Scientist: The target is a lecithin retinol acyltransferase family protein from Aeromonas: MPLLQPGDHLVSPRTGYQHHGLYLGDHQVIHYQGFSAGELSGQITITSLAEFCQEHDYHIQHHETRAYNREDSMDRAYSRLGETHYSTLFNNCEHFVLWCIVSPPM

The starting antibody Fv, numbered sequentially along each chain, is: VH: EVQLVQSGAEVKKPGESLKISCKGSGYDFTDSAIGWVRQMPGKGLEWMGIIFPLTSYIRYSPSFQGQVTISADKSITTAYLQWSSLKASDTAMYYCARLDYRNRDIYWGQGTLVTVSS VL: DIVMTQTPLSSPVTLGQPASISCRSSQSLLRIDGINLLSWLQQRPGQPPRLLIYDASNRASGVPDRFSGSGAGTDFTLKISRVEAEDVGVYYCMQNLTPLITFGGGTKVEIK

In silico complex, binder last:
């Protein structure tokens, strides 16, 4: 039984892609939420774990090495809260979480 | 309309405890953060720390870590700044600020003057 | 810790003349989405601070157009095109790139 800890990298499957988020504790997840459609843009927001999962399962993606510890990863995530981006959702959600945990993304 | 109303001025002696408040209204208290700022007499602004009421995540400026306690009560939309033992050097004006992380608006409370003297 | 350095410390200005305030940060304030997370605050005597400019160049609601912000990365400028008596006060730059917010030391604008 893996216990969720603040700073965990969460992955929840979707049809044709995976959705990524960072666990904040107390059943809250920060993630890039939104659609890739031209009329909707993604935004970094905090939702419940249930809303992050959207009736799918989730798993913890482990990092053997972290550039940022759990507290620092959460600080980085909070620094981008409310950020919007008009692009495909598949890359944005994973890139956000990786940016929080490992530096720099790409 | 967004309002932050702070508790009234305080006159205290060294060693006493104090808890001052900042009540927000006119917005969803959990959709923003509350920061605390100190301004000593005749000096500039100093960031003390921030709380995100939705998650109770708190981050202190290094100078204030262990010196004050920041908290919030979502049920009454109020943030708090607290000292367990005041010092004369705590004499200052204290502001709360609501940081709207979605649109970067900042709303300020009116300030609470804290005077600590023997 | 992002250090914010303002110059000048004091800016005495003749009414109707321009004022210019510089702020430099020890790190880039450019967020990955292209937004510079630099704000300018005004504090009139005896009043709480007031947001003037956010995201380096956007005027907050109710701020006169004589106030303008510019810059990117580590170098930012606040300009007042024609100083009025009501503009007397202290101006602060502020970064909110991280939850560990920091301020510049302040610039006092006064009428000479």
């Amino acid at each position: 039984m893996p216990l969720l800890q603040p700073g965990d990298h969460l992955v929840s499957p979707r049809t044709g892609y995976q959705h990524h988020g960072l666990y904040l504790g107390d059943h809250q997840v920060i993630h890039y939420q939104g659609f890739s459609a031209g009329e909707l843009s993604g935004q970094i927001t905090i939702t419940s774990l249930a809303e992050f999962c959207q009736e799918h399962d989730y798993h913890i993606q482990h990092h053997e090495t972290r550039a940022y510890n759990r507290e620092d990863s959460m600080d980085r995530a909070y620094s981008r809260l409310g950020e919007t981006h008009y692009s495909t959702l598949f890359n944005n959600c994973e890139h956000f979480v990786l940016w929080c945990i490992v530096s720099p993304p790409m | 309309e967004v309002q932050l109303v702070q508790s009234g001025a305080e006159v205290k002696k060294p060693g006493e405890s104090l808890k001052i408040s900042c009540k927000g209204s006119g917005y969803d208290f959990t959709d923003s953060a509350i920061g605390w700022v100190r301004q000593m007499p005749g000096k500039g602004l100093e960031w003390m720390g921030i709380i995100f009421p939705l998650t109770s995540y708190i981050r202190y400026s290094p100078s204030f870590q262990g010196q004050v306690t920041i908290s919030a009560d979502k049920s009454i939309t109020t943030a708090y700044l607290q000292w367990s033992s005041l010092k004369a050097s705590d004499t200052a004006m204290y502001y709360c600020a609501r940081l709207d992380y979605r649109n970067r608006d900042i709303y300020w409370g009116q300030g609470t003057l804290v005077t600590v003297s023997s | 810790d992002i250090v914010m350095t303002q110059t000048p410390l004091s800016s005495p200005v003749t009414l109707g003349q321009p004022a210019s305030i510089s702020c430099r940060s020890s790190q880039s304030l450019l967020r990955i989405d292209g937004i510079n997370l630099l704000s300018w605050l005004q504090q009139r005597p005896g009043q709480p601070p007031r947001l003037l400019i956010y995201d380096a160049s956007n005027r907050a609601s109710g701020v006169p157009d004589r106030f303008s912000g510019s810059g990117a990365g580590t170098d930012f400028t606040l300009k007042i095109s024609r100083v009025e008596a009501e503009d007397v006060g202290v101006y602060y730059c502020m970064q909110n790139l991280t939850p560990l917010i920091t301020f510049g030391g302040g610039t006092k604008v006064e009428i000479k």

Colleague: All the structures and outcomes here come from computation, and none from experiment.

Scientist: The first candidate is L:R31->N, with L: marking the light chain, H: the heavy chain and no prefix the target. This CDR-L1 arginine lies against E83 and forms a salt bridge with it. What does asparagine do?

Colleague: It ranks worse than the start, so the arginine stays. The model cannot place this candidate reliably, which leaves its contacts unknown. A shorter, neutral side chain presumably cannot replace the charge pairing with E83.

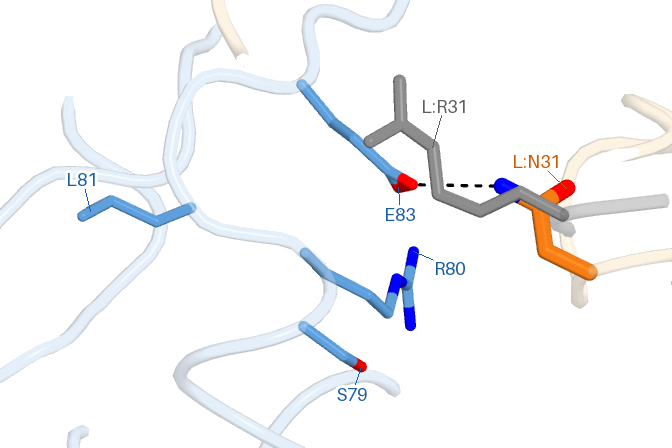
L:R31->N near S79, R80, L81 and E83, with the old side chain gray, the new one orange and target residues blue. In every panel, a dashed line is a polar contact in that particular model; the text follows the consensus of the predictions, so the two can differ.

Scientist: In CDR-H2, H:R59 makes a salt bridge with the target's D75. How does H:R59->L fare?

Colleague: The edit is predicted to weaken binding and is dropped. No dependable structure emerges, but leucine has no charge to offer an aspartate, so the missing salt bridge is the likely cost.

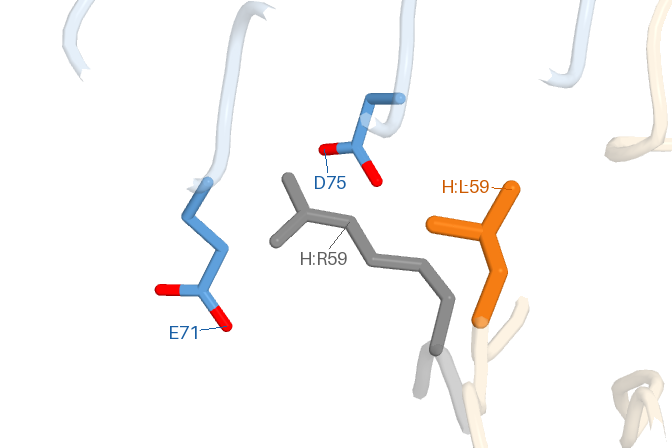
H:R59->L beside the target's E71 and D75.

Scientist: In the same loop, H:T55 touches Q28 and I46 and hydrogen-bonds to Y78. What about H:T55->I?

Colleague: That candidate is less likely to bind, by the model, and its placement is uncertain. Isoleucine branches like threonine but is larger and has no hydroxyl, which suggests that the bond to Y78, the small size or both matter. Threonine stays.

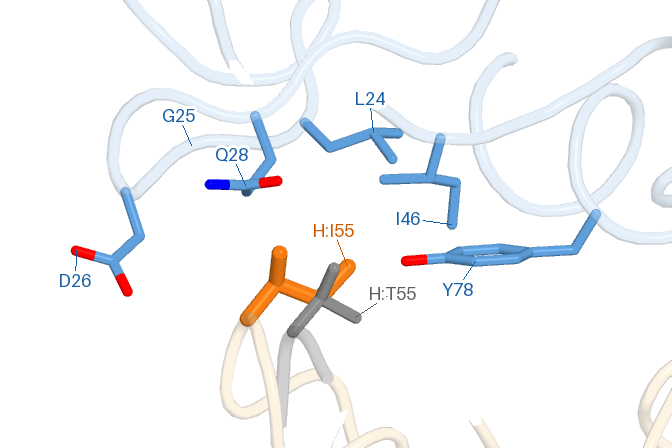
H:T55->I among the target's L24, Q28, I46 and Y78.

Scientist: H:F52 rests against Y78 and L81. What happens when H:F52->Y adds a hydroxyl to its ring?

Colleague: The ranking is about level, so the start remains the running best. Tyrosine keeps the contact with Y78 but not L81. Elsewhere, H:Y57 gains a hydrogen bond to the E71 backbone and L:P99 meets D75, while L:I32 leaves R80. The site seems to accept either aromatic ring.

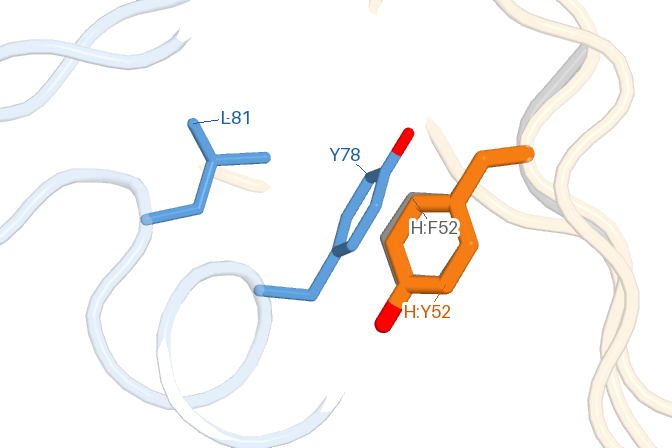
H:F52->Y next to the target's Y78 and L81.

Scientist: Nearby, H:L54 leans on I46, in a strand of the target. What does H:L54->V do?

Colleague: It is predicted to strengthen binding and becomes the running best. Valine still touches I46 and also reaches Q28, although H:T55 loses its own contact with I46. The more compact hydrophobic side chain may let the loop sit more comfortably against the strands.

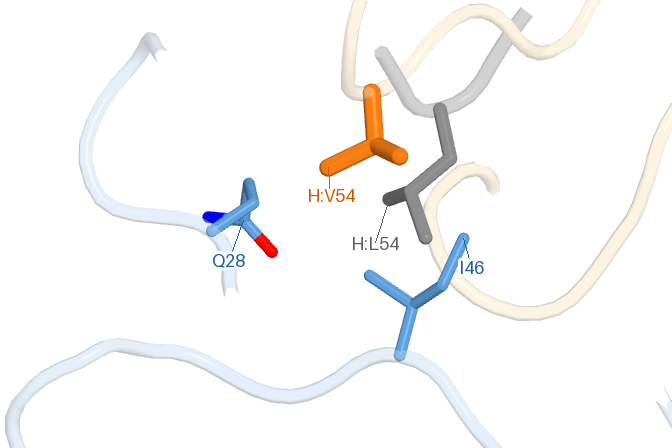
H:L54->V with the target's Q28 and I46.

Scientist: On that background, L:D33 in CDR-L1 touches E83 and hydrogen-bonds to the backbone of T84. How does the charge reversal L:D33->R turn out?

Colleague: It ranks worse and is set aside. Arginine forms a salt bridge with E83 and lies against H85, but the binder shifts. H:F52 loses L81, H:V54 loses Q28, and H:T55 trades L24 for I46, while L:P99 gains D75. Accommodating the long side chain may cost more across the interface than the new charge pair returns.

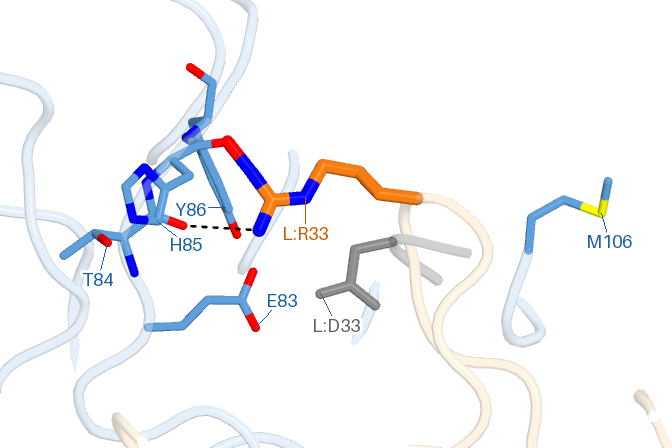
L:D33->R near the target's E83, T84 and H85, with the old binder laid onto the new pose.

Scientist: Back in CDR-H2, H:Y57 sits against Y78 and hydrogen-bonds to D75. What comes of H:Y57->F?

Colleague: Binding is predicted to weaken, so tyrosine is kept. The model settles on no trustworthy arrangement. Since only the hydroxyl is removed, the natural inference is that this position needs a polar link to D75 as well as packing.

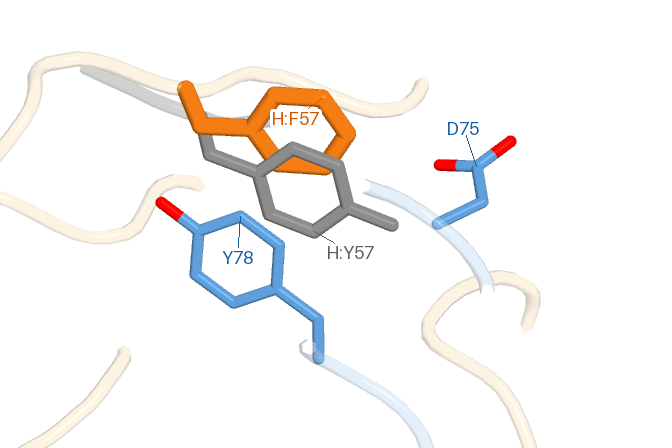
H:Y57->F beside the target's D75 and Y78.

Scientist: In the running best, H:T55 touches L24 and Q28 and still hydrogen-bonds to Y78. And if the edit is H:T55->L?

Colleague: That ranks far worse and is discarded, again without a reliable structure. Like isoleucine, leucine adds hydrophobic bulk and removes the hydroxyl. Together they suggest that this spot suits a small hydrogen-bonding residue, despite its hydrophobic neighbours on the target.

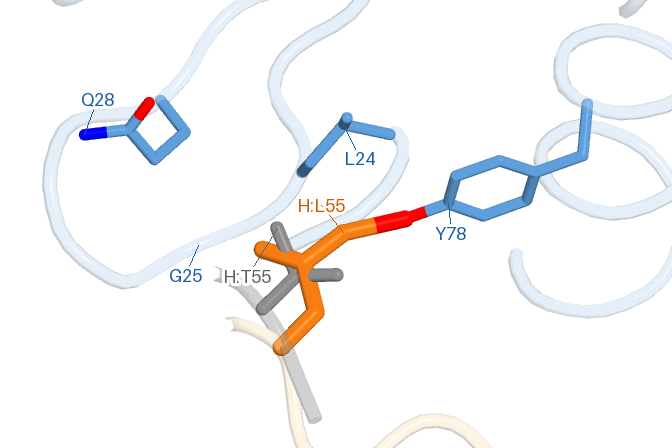
H:T55->L among the target's L24, G25, Q28 and Y78.

Scientist: L:I32 in CDR-L1 now lies against E83. What is the effect of L:I32->D?

Colleague: The candidate is more likely to bind, by the model, and takes over as the running best. The binder shifts, and the aspartate both touches W99 and hydrogen-bonds to it. H:Y57 gains M74, H:R59 gains E71, and H:T55 swaps L24 for I46, while H:F52 loses L81 and H:V54 loses Q28. A carboxylate can accept a hydrogen bond from tryptophan's ring NH, which isoleucine cannot. That may explain the gain, though the wider rearrangement could contribute.

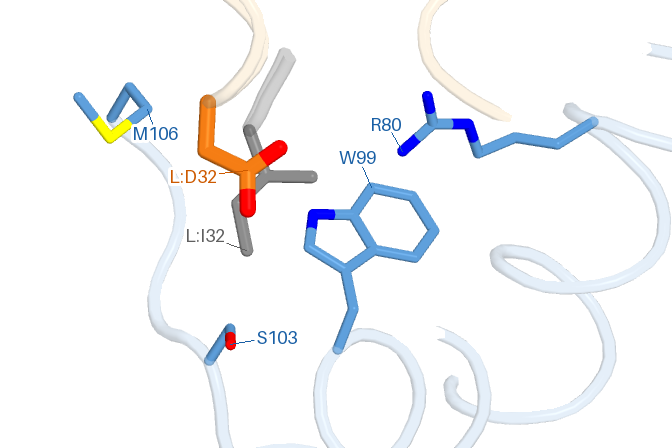
L:I32->D near the target's R80 and W99, with the old binder laid onto the new pose.

Scientist: That leaves H:F52 resting on Y78. How does H:F52->I compare?

Colleague: It is predicted to weaken binding sharply, so phenylalanine stays. Isoleucine still touches Y78, H:R59 gains a salt bridge with D72, and H:Y101 meets L81. However, H:T55 loses Q28, H:Y57 loses M74 and H:R59 loses E71. A flat ring may support the surrounding loop in a way that a branched side chain cannot.

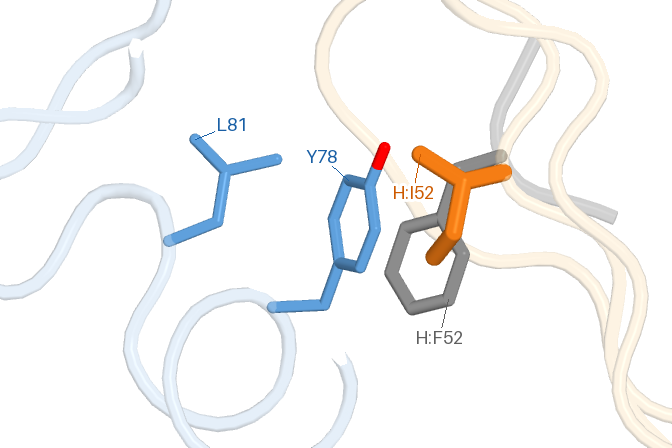
H:F52->I with the target's Y78 and L81.

Scientist: L:R31 now touches R80 and W99 and forms a salt bridge with E83, with its positive charge close to that of R80. What does L:R31->E give?

Colleague: A candidate that is much less likely to bind, by the model, and is not kept. Glutamate retains only the contact with W99. It removes the like-charge pairing with R80 but gives up the bridge to E83, which it may repel. As with asparagine, the result points to a need for positive charge here.

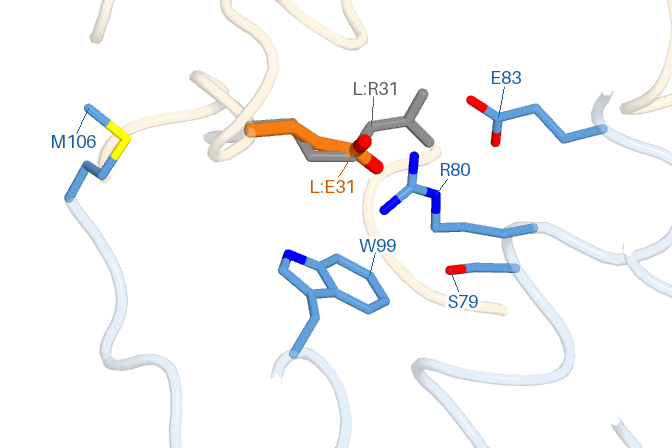
L:R31->E near the target's R80, E83 and W99.

Scientist: Over in CDR-L3, L:P99 touches D75. What about L:P99->L?

Colleague: It ranks better and joins H:V54 and L:D32 in the running best. Leucine spreads across D75, Y78 and S79, and H:F52 regains L81. The longer side chain probably fills space along the target's helix that proline leaves open, though freeing the backbone from proline's ring could also help.

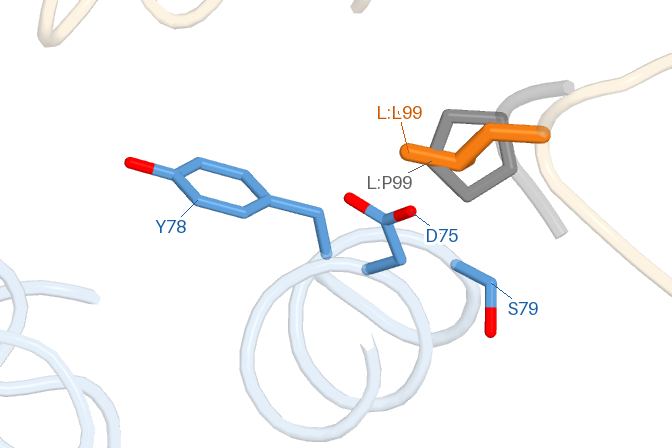
L:P99->L against the target's D75, Y78 and S79.

Scientist: L:D33 now has a salt bridge with R80 but sits near the negative charge of E83. What follows from L:D33->N?

Colleague: Predicted binding is essentially unchanged, so aspartate stays. Asparagine hydrogen-bonds to E83, L:D32 takes over the bridge to R80, and H:V54 gains a backbone hydrogen bond with Q28. Meanwhile H:R104 loses its bridge to E83, L:R31 leaves W99, and H:Y101 moves from S79 to L81. The gains and losses appear to cancel.

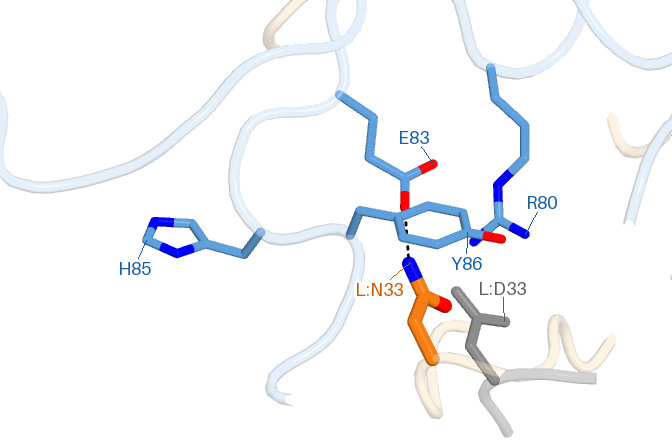
L:D33->N beside the target's R80, E83, H85 and Y86.

Scientist: With H:F52 touching both Y78 and L81 again, where does H:F52->L land?

Colleague: It ranks far worse, and the running best stands. Leucine holds Y78 but loses L81, and L:D32 loses its hydrogen bond to W99. New salt bridges, from H:R59 to D72 and from L:D32 to R80, evidently do not compensate. Tyrosine also loses L81 without a penalty, so the aromatic ring is probably what leucine and isoleucine lack.

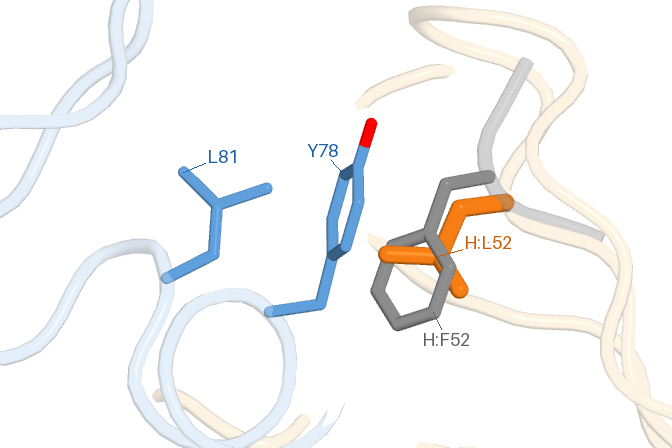
H:F52->L next to the target's Y78 and L81.

Scientist: H:Y57 lies against M74 and Y78 and hydrogen-bonds to D75 and the E71 backbone. How does H:Y57->R do?

Colleague: It is about as likely to bind, by the model, and is not carried forward. Arginine preserves the packing and the backbone bond, and forms salt bridges with E71 and D75. H:T55 gains packing against Y78, while L:D32 loses its packing against W99. Unlike phenylalanine, arginine offers D75 a polar partner, which may be why it can stand in for tyrosine.

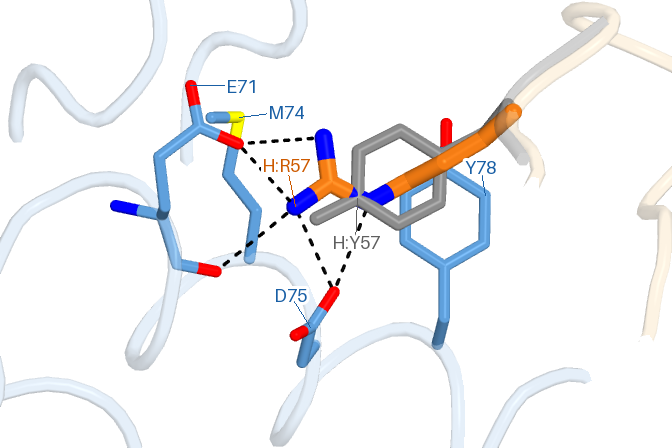
H:Y57->R among the target's E71, M74, D75 and Y78.

Scientist: H:R59 touches D75 and pairs with its charge. What does H:R59->K change?

Colleague: The ranking holds roughly steady, and arginine is retained. Lysine keeps the contact with D75 and bridges to both E71 and D75, while H:Y57 loses M74. Set beside the leucine result, this suggests that positive charge matters more than which side chain supplies it.

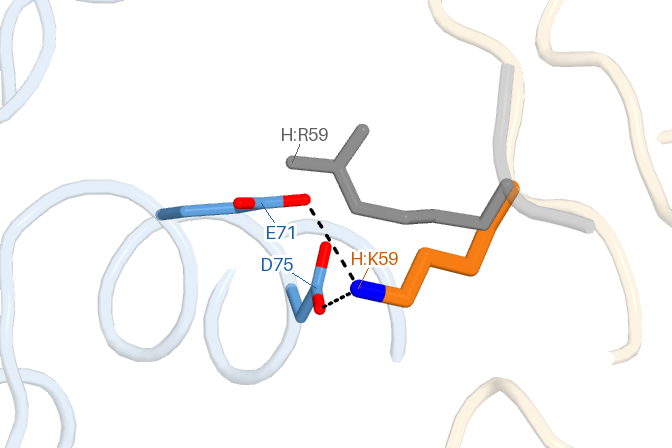
H:R59->K with the target's E71 and D75.

Scientist: Which design is best overall?

Colleague: The one carrying H:L54->V + L:I32->D + L:P99->L, which ranks far better than the start and has a confidently predicted interface. Its sequence is: VH: EVQLVQSGAEVKKPGESLKISCKGSGYDFTDSAIGWVRQMPGKGLEWMGIIFPVTSYIRYSPSFQGQVTISADKSITTAYLQWSSLKASDTAMYYCARLDYRNRDIYWGQGTLVTVSS VL: DIVMTQTPLSSPVTLGQPASISCRSSQSLLRDDGINLLSWLQQRPGQPPRLLIYDASNRASGVPDRFSGSGAGTDFTLKISRVEAEDVGVYYCMQNLTLLITFGGGTKVEIK

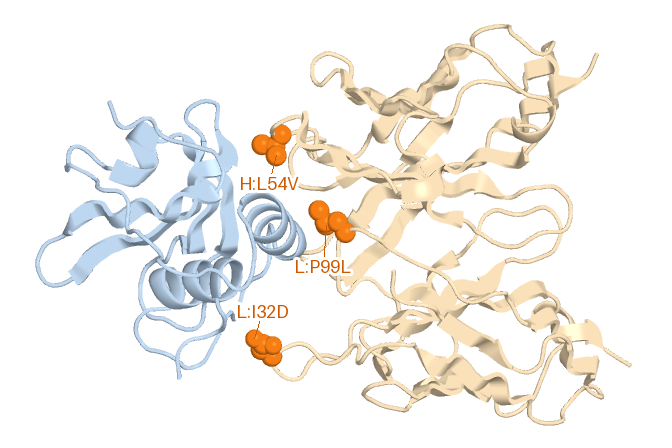
The final complex, with the target pale blue, the binder pale orange and the side chains that differ from the start as orange spheres.

Scientist: So what does this target want from a binder?

Colleague: The predictions favor a mix of packing and polar contacts around the target's D75 and Y78. That means an aromatic ring at H:52, threonine with its small size and hydroxyl at H:55, tyrosine or arginine at H:57 to both pack and reach D75, and a positive charge at H:59. Leucine at L:99 covers more of that helix than proline, and compact valine at H:54 suits the neighbouring I46.

In CDR-L1, they favor arginine at L:31 facing E83, aspartate at L:32 bonding to W99, and a short polar residue, aspartate or asparagine, at L:33. CDR-H3 also meets S79, G82 and E83, but no candidate tests its preferences.

They disfavor aliphatic replacements at H:52, H:55 and H:59, phenylalanine at H:57, loss of the positive charge at L:31, and arginine at L:33. Several candidates gain a salt bridge without ranking better, so a new charge pair has to be weighed against the contacts lost around it.